# A helical minibinder on the sheet of a cold shock domain

The target is a cold shock domain-containing protein from a Deltaproteobacteria bacterium, or possibly one domain of it. The binding site is an exposed face of its β-sheet, with the adjoining loops and a little of a helix.

Target sequence: MPAGPKSKGKIKKMVRDRGFGFIRGDDGKEVFFHRSGLNAGEYDVLNEGDIVEYIVQEGPRGARAEHVRHATAESATA

Starting binder, 82 residues: HSHLARRLYRLIKYLYRRFLRKARILYRSLPSMGGERRDSTIAKIIAAFFIFDRAFSKYEKGELTLDDYRAVEAFYEMVMAQ

Predicted starting complex, target first:
């Protein structure tokens, strides 16, 4: 069950050897994501510049992105 | 905990104290930053907190490795470069 509304943005930076990245959201905010918040194999198909959907999860230290995946054509028309 | 794990934990604690000092300085400087730099700086600090917290958790479970320390060092350096 997702914990928040679906967000859309563009992958700004990935650090593959450490399993994380940063997304610039369409709302102008930047959030990080880590492979531990993705299903197996999902991190490895993402690239810098990709248009993605994600769920913003609030934690005690701030927000992070989870469920990061490529935006579909339907999602991309937003 | 192993001898190596205790050494790594001490190093991580040292980096954490320095990271906290830098993060406090950066948070006080946020109002003077341009919007894109401000958002990027915040995201990097949050990422570093995540990695430190993960390493501390791994130590408590007896699972801390050298690779965990390398990850901590990488995020620490990313924040210190701000």
């Amino acid at each position: 069950m997702p914990a928040g509304p679906k967000s859309k943005g563009k992958i700004k930076k990935m650090v593959r050897d450490r399993g994380f990245g940063f997304i610039r959201g369409d709302d102008g905010k930047e959030v990080f994501f880590h492979r531990s918040g993705l299903n197996a194999g999902e991190y490895d198909v993402l690239n810098e510049g990709d248009i993605v959907e994600y769920i913003v999860q609030e934690g005690p230290r701030g927000a992070r992105a989870e469920h990061v995946r490529h935006a579909t054509a339907e999602s991309a028309t937003a | 905990h192993s001898h190596l794990a205790r050494r790594l934990y001490r190093l991580i604690k040292y980096l954490y104290r320095r990271f906290l000092r830098k993060a406090r300085i950066l948070y006080r400087s946020l109002p003077s930053m341009g919007g894109e730099r401000r958002d990027s700086t915040i995201a990097k600090i949050i990422a570093a907190f995540f990695i430190f917290d993960r390493a501390f958790s791994k130590y408590e479970k007896g699972e801390l490795t050298l690779d965990d320390y390398r990850a901590v060092e990488a995020f620490y350096e990313m924040v210190m470069a701000q």

The target presents an aromatic patch of Phe20, Phe22, Phe32 and His34, bordered by charged residues such as Arg18, Arg24, Glu30 and Arg61. The starting binder covers it mainly with helix 2, helped by helix 3. All structures and outcomes here are computed predictions, and none has been tested in the lab. Each mutant carries substitutions in the binder and is made from, and compared with, the running best.

## The charged border

Asp39Asn changes a helix 2 residue that only grazes the target's Arg24, Gly28, Lys29 and Glu30. It is predicted to be strongly advantageous, and the mutant becomes the running best. Asn39 forms a hydrogen bond to the backbone of target Gly28. An amide can donate a hydrogen bond where a carboxylate cannot, and removing a negative charge near target Glu30 probably helps too.

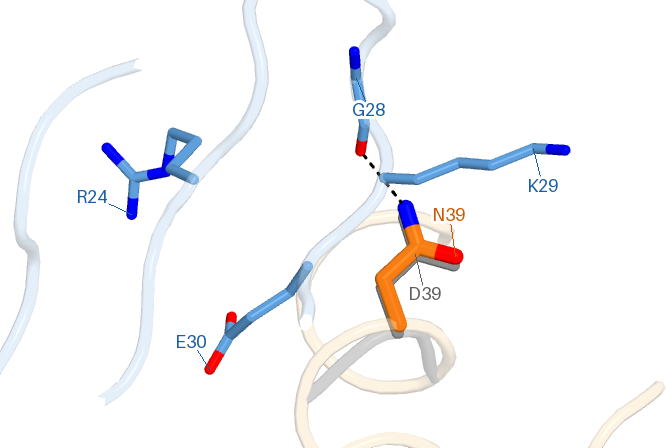
Asp39Asn beside target Arg24, Gly28, Lys29 and Glu30, with the old side chain gray, the new one orange and the target's residues blue. These views use one predicted model apiece and draw its polar contacts as dashes; the text follows the consensus of the predictions, so the two can differ.

In helix 3, Arg70Leu replaces an arginine that is just within reach of target Arg18. The mutant is far inferior by the score, so Arg70 stays. The model can no longer place the binder with confidence, which the loss of so faint a contact does not explain.

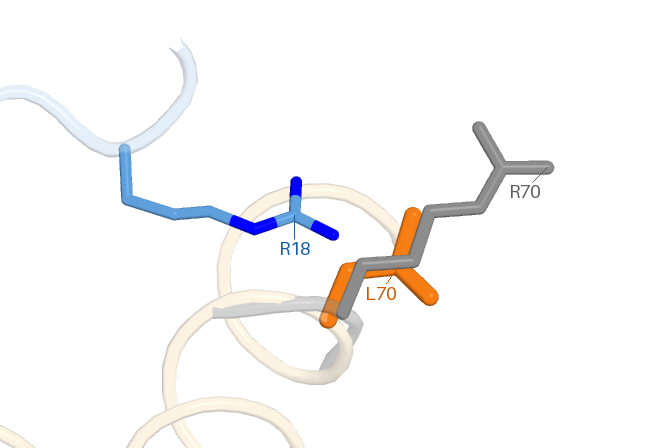
Arg70Leu next to target Arg18.

## Helix 2 across the aromatic patch

Ala47Leu enlarges a binder side chain that rests on target Phe22 and Phe32. This is computed to be highly unfavorable, and no reliable binding mode emerges. Leucine is normally a good partner for aromatic rings, but the helix probably lies too close to the sheet here to fit its extra carbons.

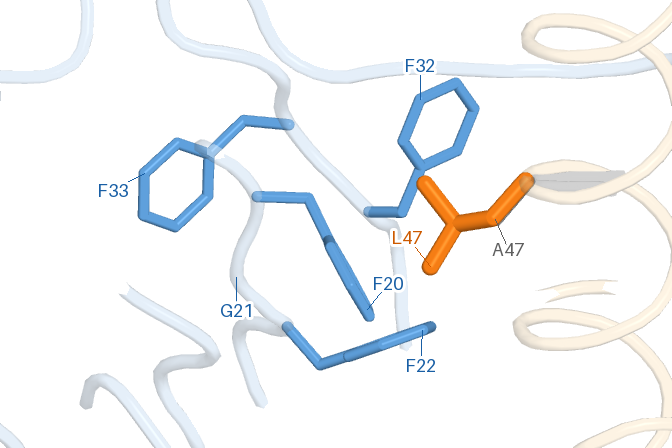
Ala47Leu overlaid on the earlier design's pose, among target residues including Phe20, Phe22 and Phe32.

One turn away, Ala43Pro alters a residue lying against target Phe22 and Glu30. The substitution is predicted to be severely damaging. Pro43 touches the same residues, so the contacts offer no explanation. A plausible cause is strain in helix 2, since proline lacks the backbone NH needed for helical hydrogen bonding.

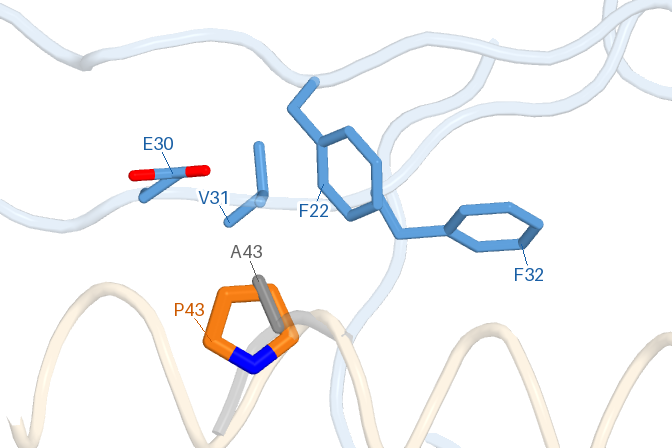
Ala43Pro with target Phe22, Glu30, Val31 and Phe32.

Ala47Leu/Phe50Tyr changes both the alanine over target Phe22 and Phe32 and the ring that meets target Phe32 and His34. The pair is far inferior by the score and leaves the binder's placement uncertain. Ala47Leu does the same alone, so this says little about tyrosine at position 50.

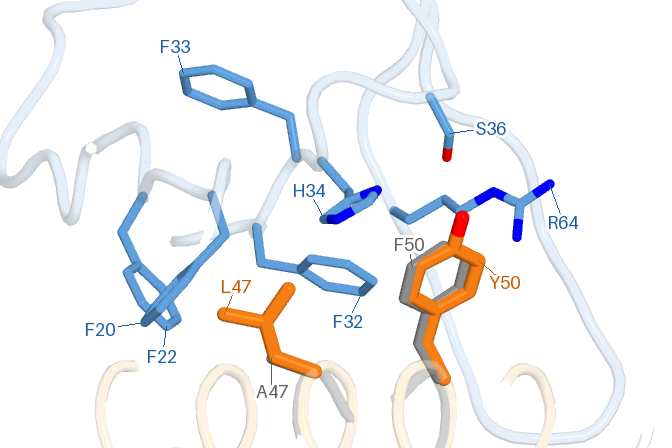
Ala47Leu/Phe50Tyr superimposed on the earlier design's pose, near target residues including Phe22, Phe32 and His34.

Ile46His/Ala47Gly swaps an isoleucine that contacts target Phe32, Arg61 and Gly62, and removes the methyl group facing target Phe22 and Phe32. The combination is computed to be favorable, and both substitutions join Asn39 in the running best. His46 stays against target Gly62 and hydrogen bonds to the backbone of target Ala63, while Gly47 only brushes Phe32. Elsewhere, binder Ala43 gains contact with target Val31, and binder Ile51 with target Phe32 and His34. The new hydrogen bond and a closer seating of the helix may both contribute, but neither substitution is tested alone.

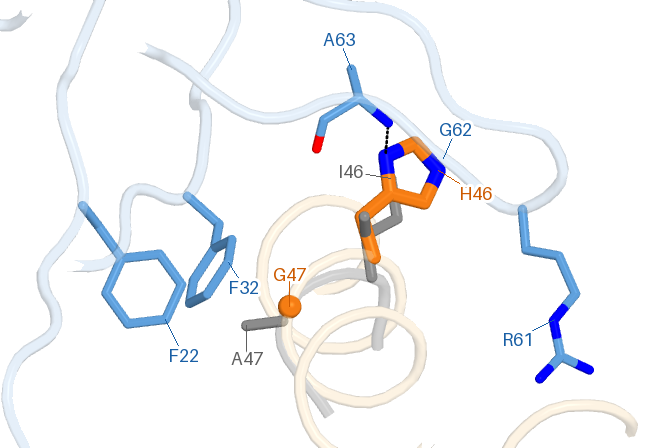
Ile46His/Ala47Gly with target Phe22, Phe32, Arg61, Gly62 and Ala63.

Ala43Ile puts a β-branched side chain where the binder's alanine now nestles among target Phe22, Glu30 and Val31. It is predicted to be very damaging, with no dependable pose for the complex. The likely reading is that a methyl group already fills the available space.

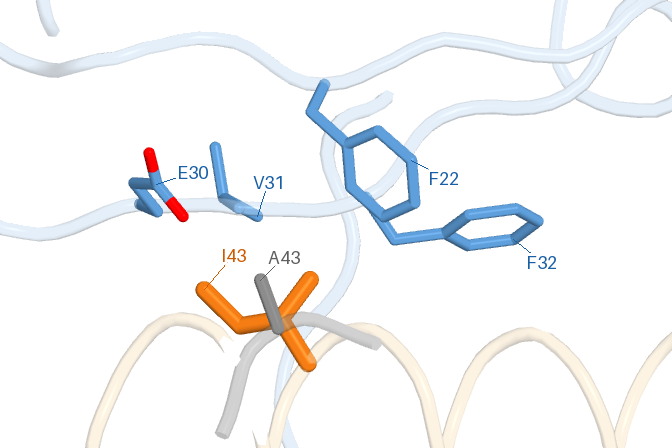
Ala43Ile beside target Phe22, Glu30, Val31 and Phe32.

## The Arg61 loop and the neighboring strands

Phe49Trp widens a helix 2 ring that leans on Arg61, in a loop of the target. The mutant is far inferior by the score. Trp49 still lies against Arg61, so the contacts do not account for the drop, although the larger indole may be awkward to accommodate.

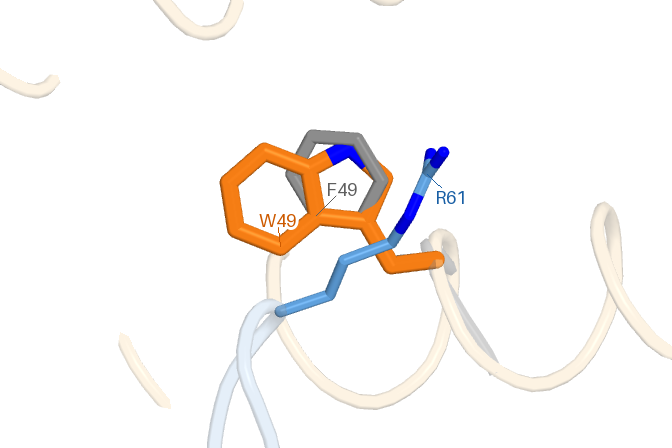
Phe49Trp alongside target Arg61.

Over the strands, Ala43Phe offers an aromatic ring in place of the methyl touching target Phe22, Glu30 and Val31. This is computed to be strongly unfavorable, and the binder finds no convincing position. As with isoleucine, crowding probably outweighs any benefit from added hydrophobic surface.

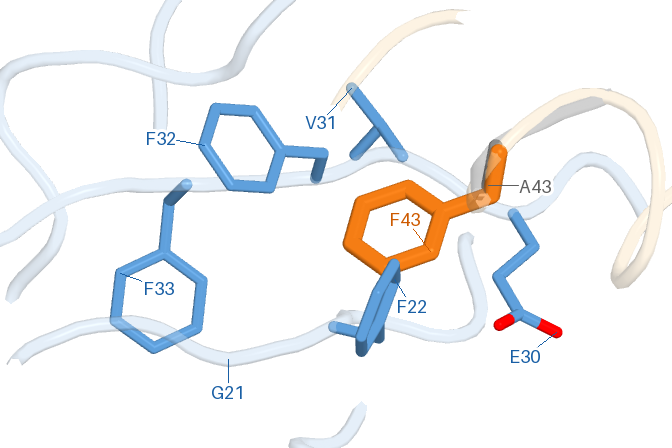
Ala43Phe laid onto the earlier design's pose, with target residues including Phe22, Glu30 and Val31.

Phe49Gln trades the ring against target Arg61 for a flexible polar side chain. It is predicted to be tolerated, with about the same standing, and the running best keeps Phe49. Gln49 maintains the Arg61 contact, and binder Asp53 now packs there too. Binder Ile51 loses target His34, while binder Arg70 and Ala74 lose their packing against target Arg18. Position 49 apparently does not need to be aromatic.

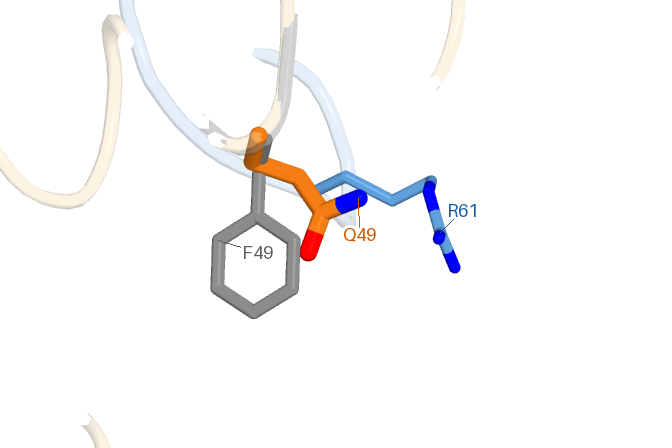
Phe49Gln alongside target Arg61.

## The flanking arginines

Glu36Gln neutralizes a helix 2 residue that lies against target Arg24 and forms a salt bridge with it. The change is predicted to be heavily damaging. Gln36 hardly reaches Arg24, and binder Ile51 loses contact with target His34. Because glutamine is nearly the same size as glutamate, the negative charge is probably what matters.

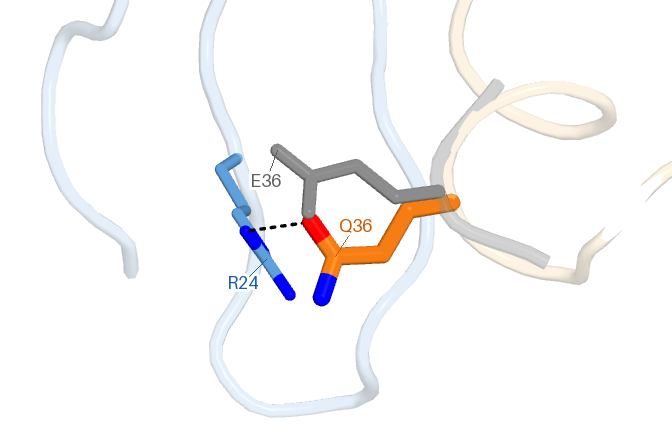
Glu36Gln next to target Arg24.

Arg70Leu is now made in the design carrying His46 and Gly47, where binder Arg70 rests against target Arg18. Here it is about level by the score, and it is not carried forward. Leu70 makes only glancing contact with Arg18, and binder Ile51 again parts from target His34. Given the large penalty earlier, the effect seems to depend on the background, perhaps because a better seated helix 2 can absorb a change at the edge.

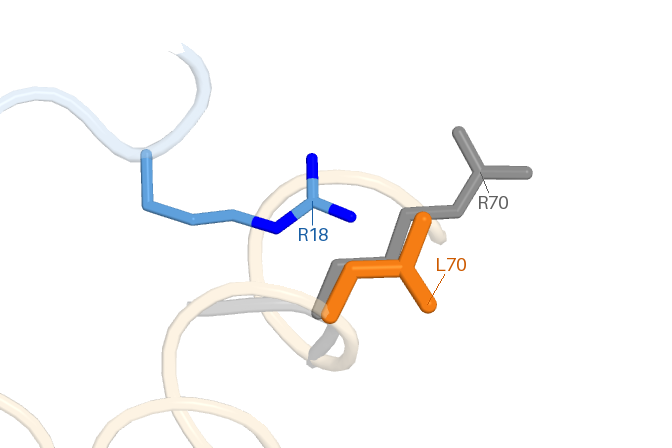
Arg70Leu shown with target Arg18.

## Around the target's Phe32

Gly47Phe adds a ring at a binder position that only skims target Phe32. It is computed to be highly unfavorable, and the model settles on no trustworthy arrangement. This agrees with the leucine result: bulk here probably holds the helix off the sheet.

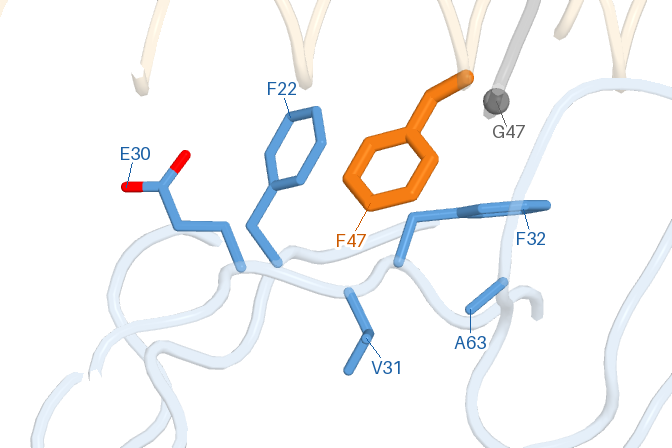
Gly47Phe among target Phe22, Glu30, Val31, Phe32 and Ala63.

Phe50Asn puts a small amide in place of the binder ring that contacts target Phe32, His34 and Arg64. The mutant is far inferior by the score and has no well-defined binding mode. Phenylalanine offers a broad, flat surface to both aromatic and arginine side chains, which asparagine presumably cannot replace.

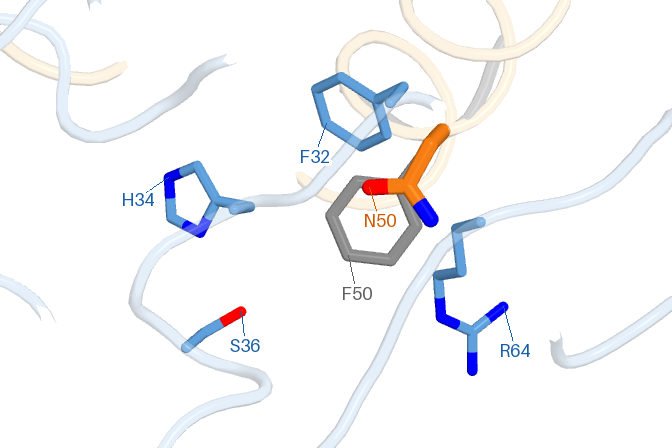
Phe50Asn with target Phe32, His34, Ser36 and Arg64.

Tyr16Gln/Ile51Lys changes a helix 1 tyrosine that hydrogen bonds to target Arg61 and a helix 2 isoleucine that sits on target Phe32 and His34. Together they are predicted to be severely damaging, and the docking becomes uncertain. Burying a charge against the aromatic patch could be responsible, as could losing the tyrosine's hydrogen bond. This mutant cannot separate the two.

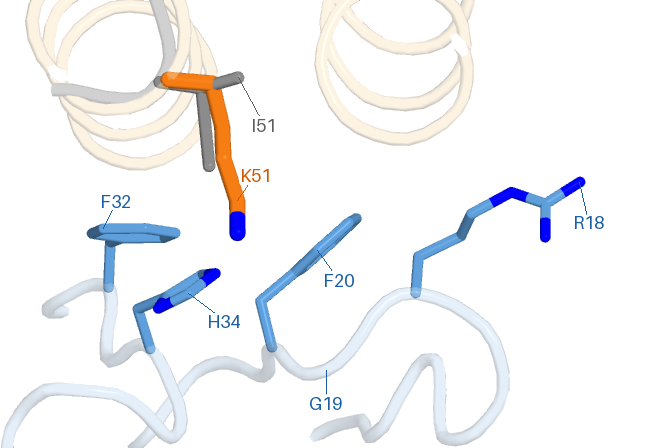
Ile51Lys overlaid on the earlier design's pose, near target Arg18, Gly19, Phe20, Phe32 and His34.

Gly47Trp places the largest side chain where the binder's glycine makes slight contact with target Phe32. This is computed to be very unfavorable, with no credible placement of the binder. Leucine, phenylalanine and tryptophan all point to a tight size limit at this position.

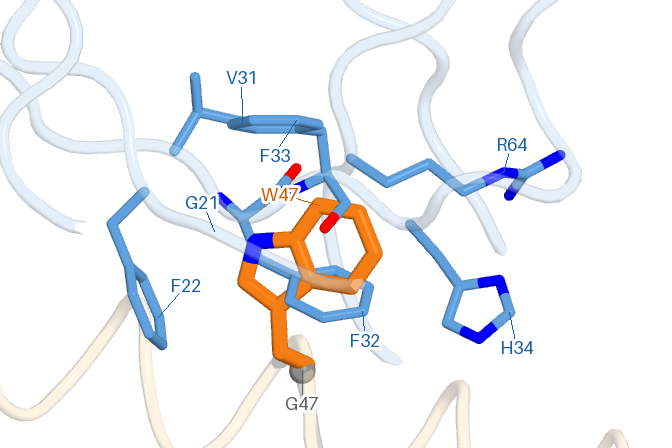
Gly47Trp superimposed on the earlier design's pose, with target residues including Phe22, Phe32 and His34.

In helix 3, Phe75Ile replaces a ring touching target Phe20, Phe22 and Phe32 with a smaller aliphatic group. It is predicted to be advantageous and enters the running best. Ile75 keeps the contacts with Phe20 and Phe22 but gives up Phe32. Binder Ile51 gains target Phe20 while losing His34, and binder Met78 reaches target Lys13. The smaller side chain may let its neighbors settle more comfortably on the sheet.

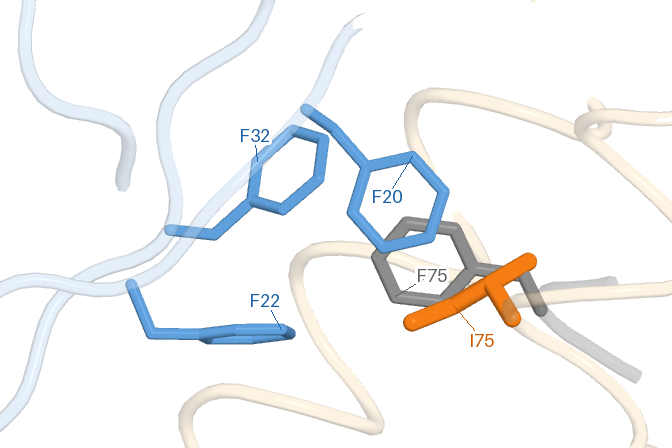
Phe75Ile against target Phe20, Phe22 and Phe32.

## The interface as a whole

The best design of the series is Asp39Asn/Ile46His/Ala47Gly/Phe75Ile. It is far superior to the starting binder by the score, and its interface is predicted with confidence.

Final binder sequence: HSHLARRLYRLIKYLYRRFLRKARILYRSLPSMGGERRNSTIAKIHGAFFIFDRAFSKYEKGELTLDDYRAVEAIYEMVMAQ

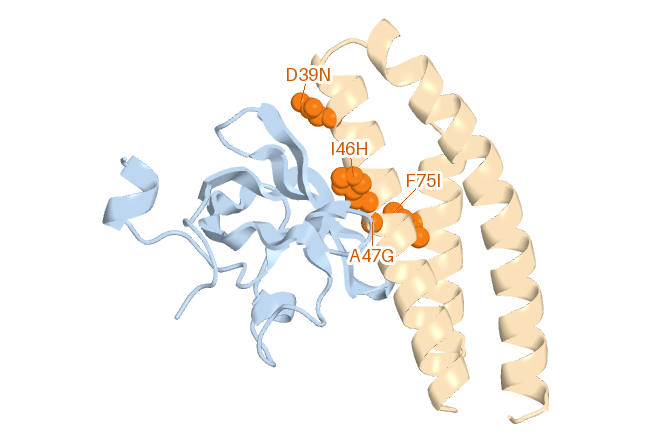
The whole final complex, with the target pale blue, the binder pale orange and the side chains that differ from the start as orange spheres.

For this target, the predictions favor a helix lying close against the aromatic patch, with very small residues at binder positions 43 and 47, here alanine and glycine. Larger hydrophobic groups belong around them: Phe50 on target Phe32, His34 and Arg64, Ile51 on target Phe20 and Phe32, and Ile75 and Met78 on target Phe20 and Phe22. At position 75, isoleucine is preferred to phenylalanine.

At the border, they favor matched polar partners. Binder Glu36 supplies a negative charge for target Arg24, and Asn39 a neutral amide for the backbone of target Gly28. His46, favored together with Gly47, bonds to the backbone of target Ala63. Binder Tyr16 and Asp53 engage target Arg61, though neither is tested alone, and position 49 beside them accepts phenylalanine or glutamine.

The predictions argue against bulk at binder positions 43 and 47, proline at 43, tryptophan at 49, a small polar residue at 50, losing the charge at 36, and combining Gln16 with Lys51. Arg70 is safer kept, since leucine there is tolerated in one background and highly damaging in another.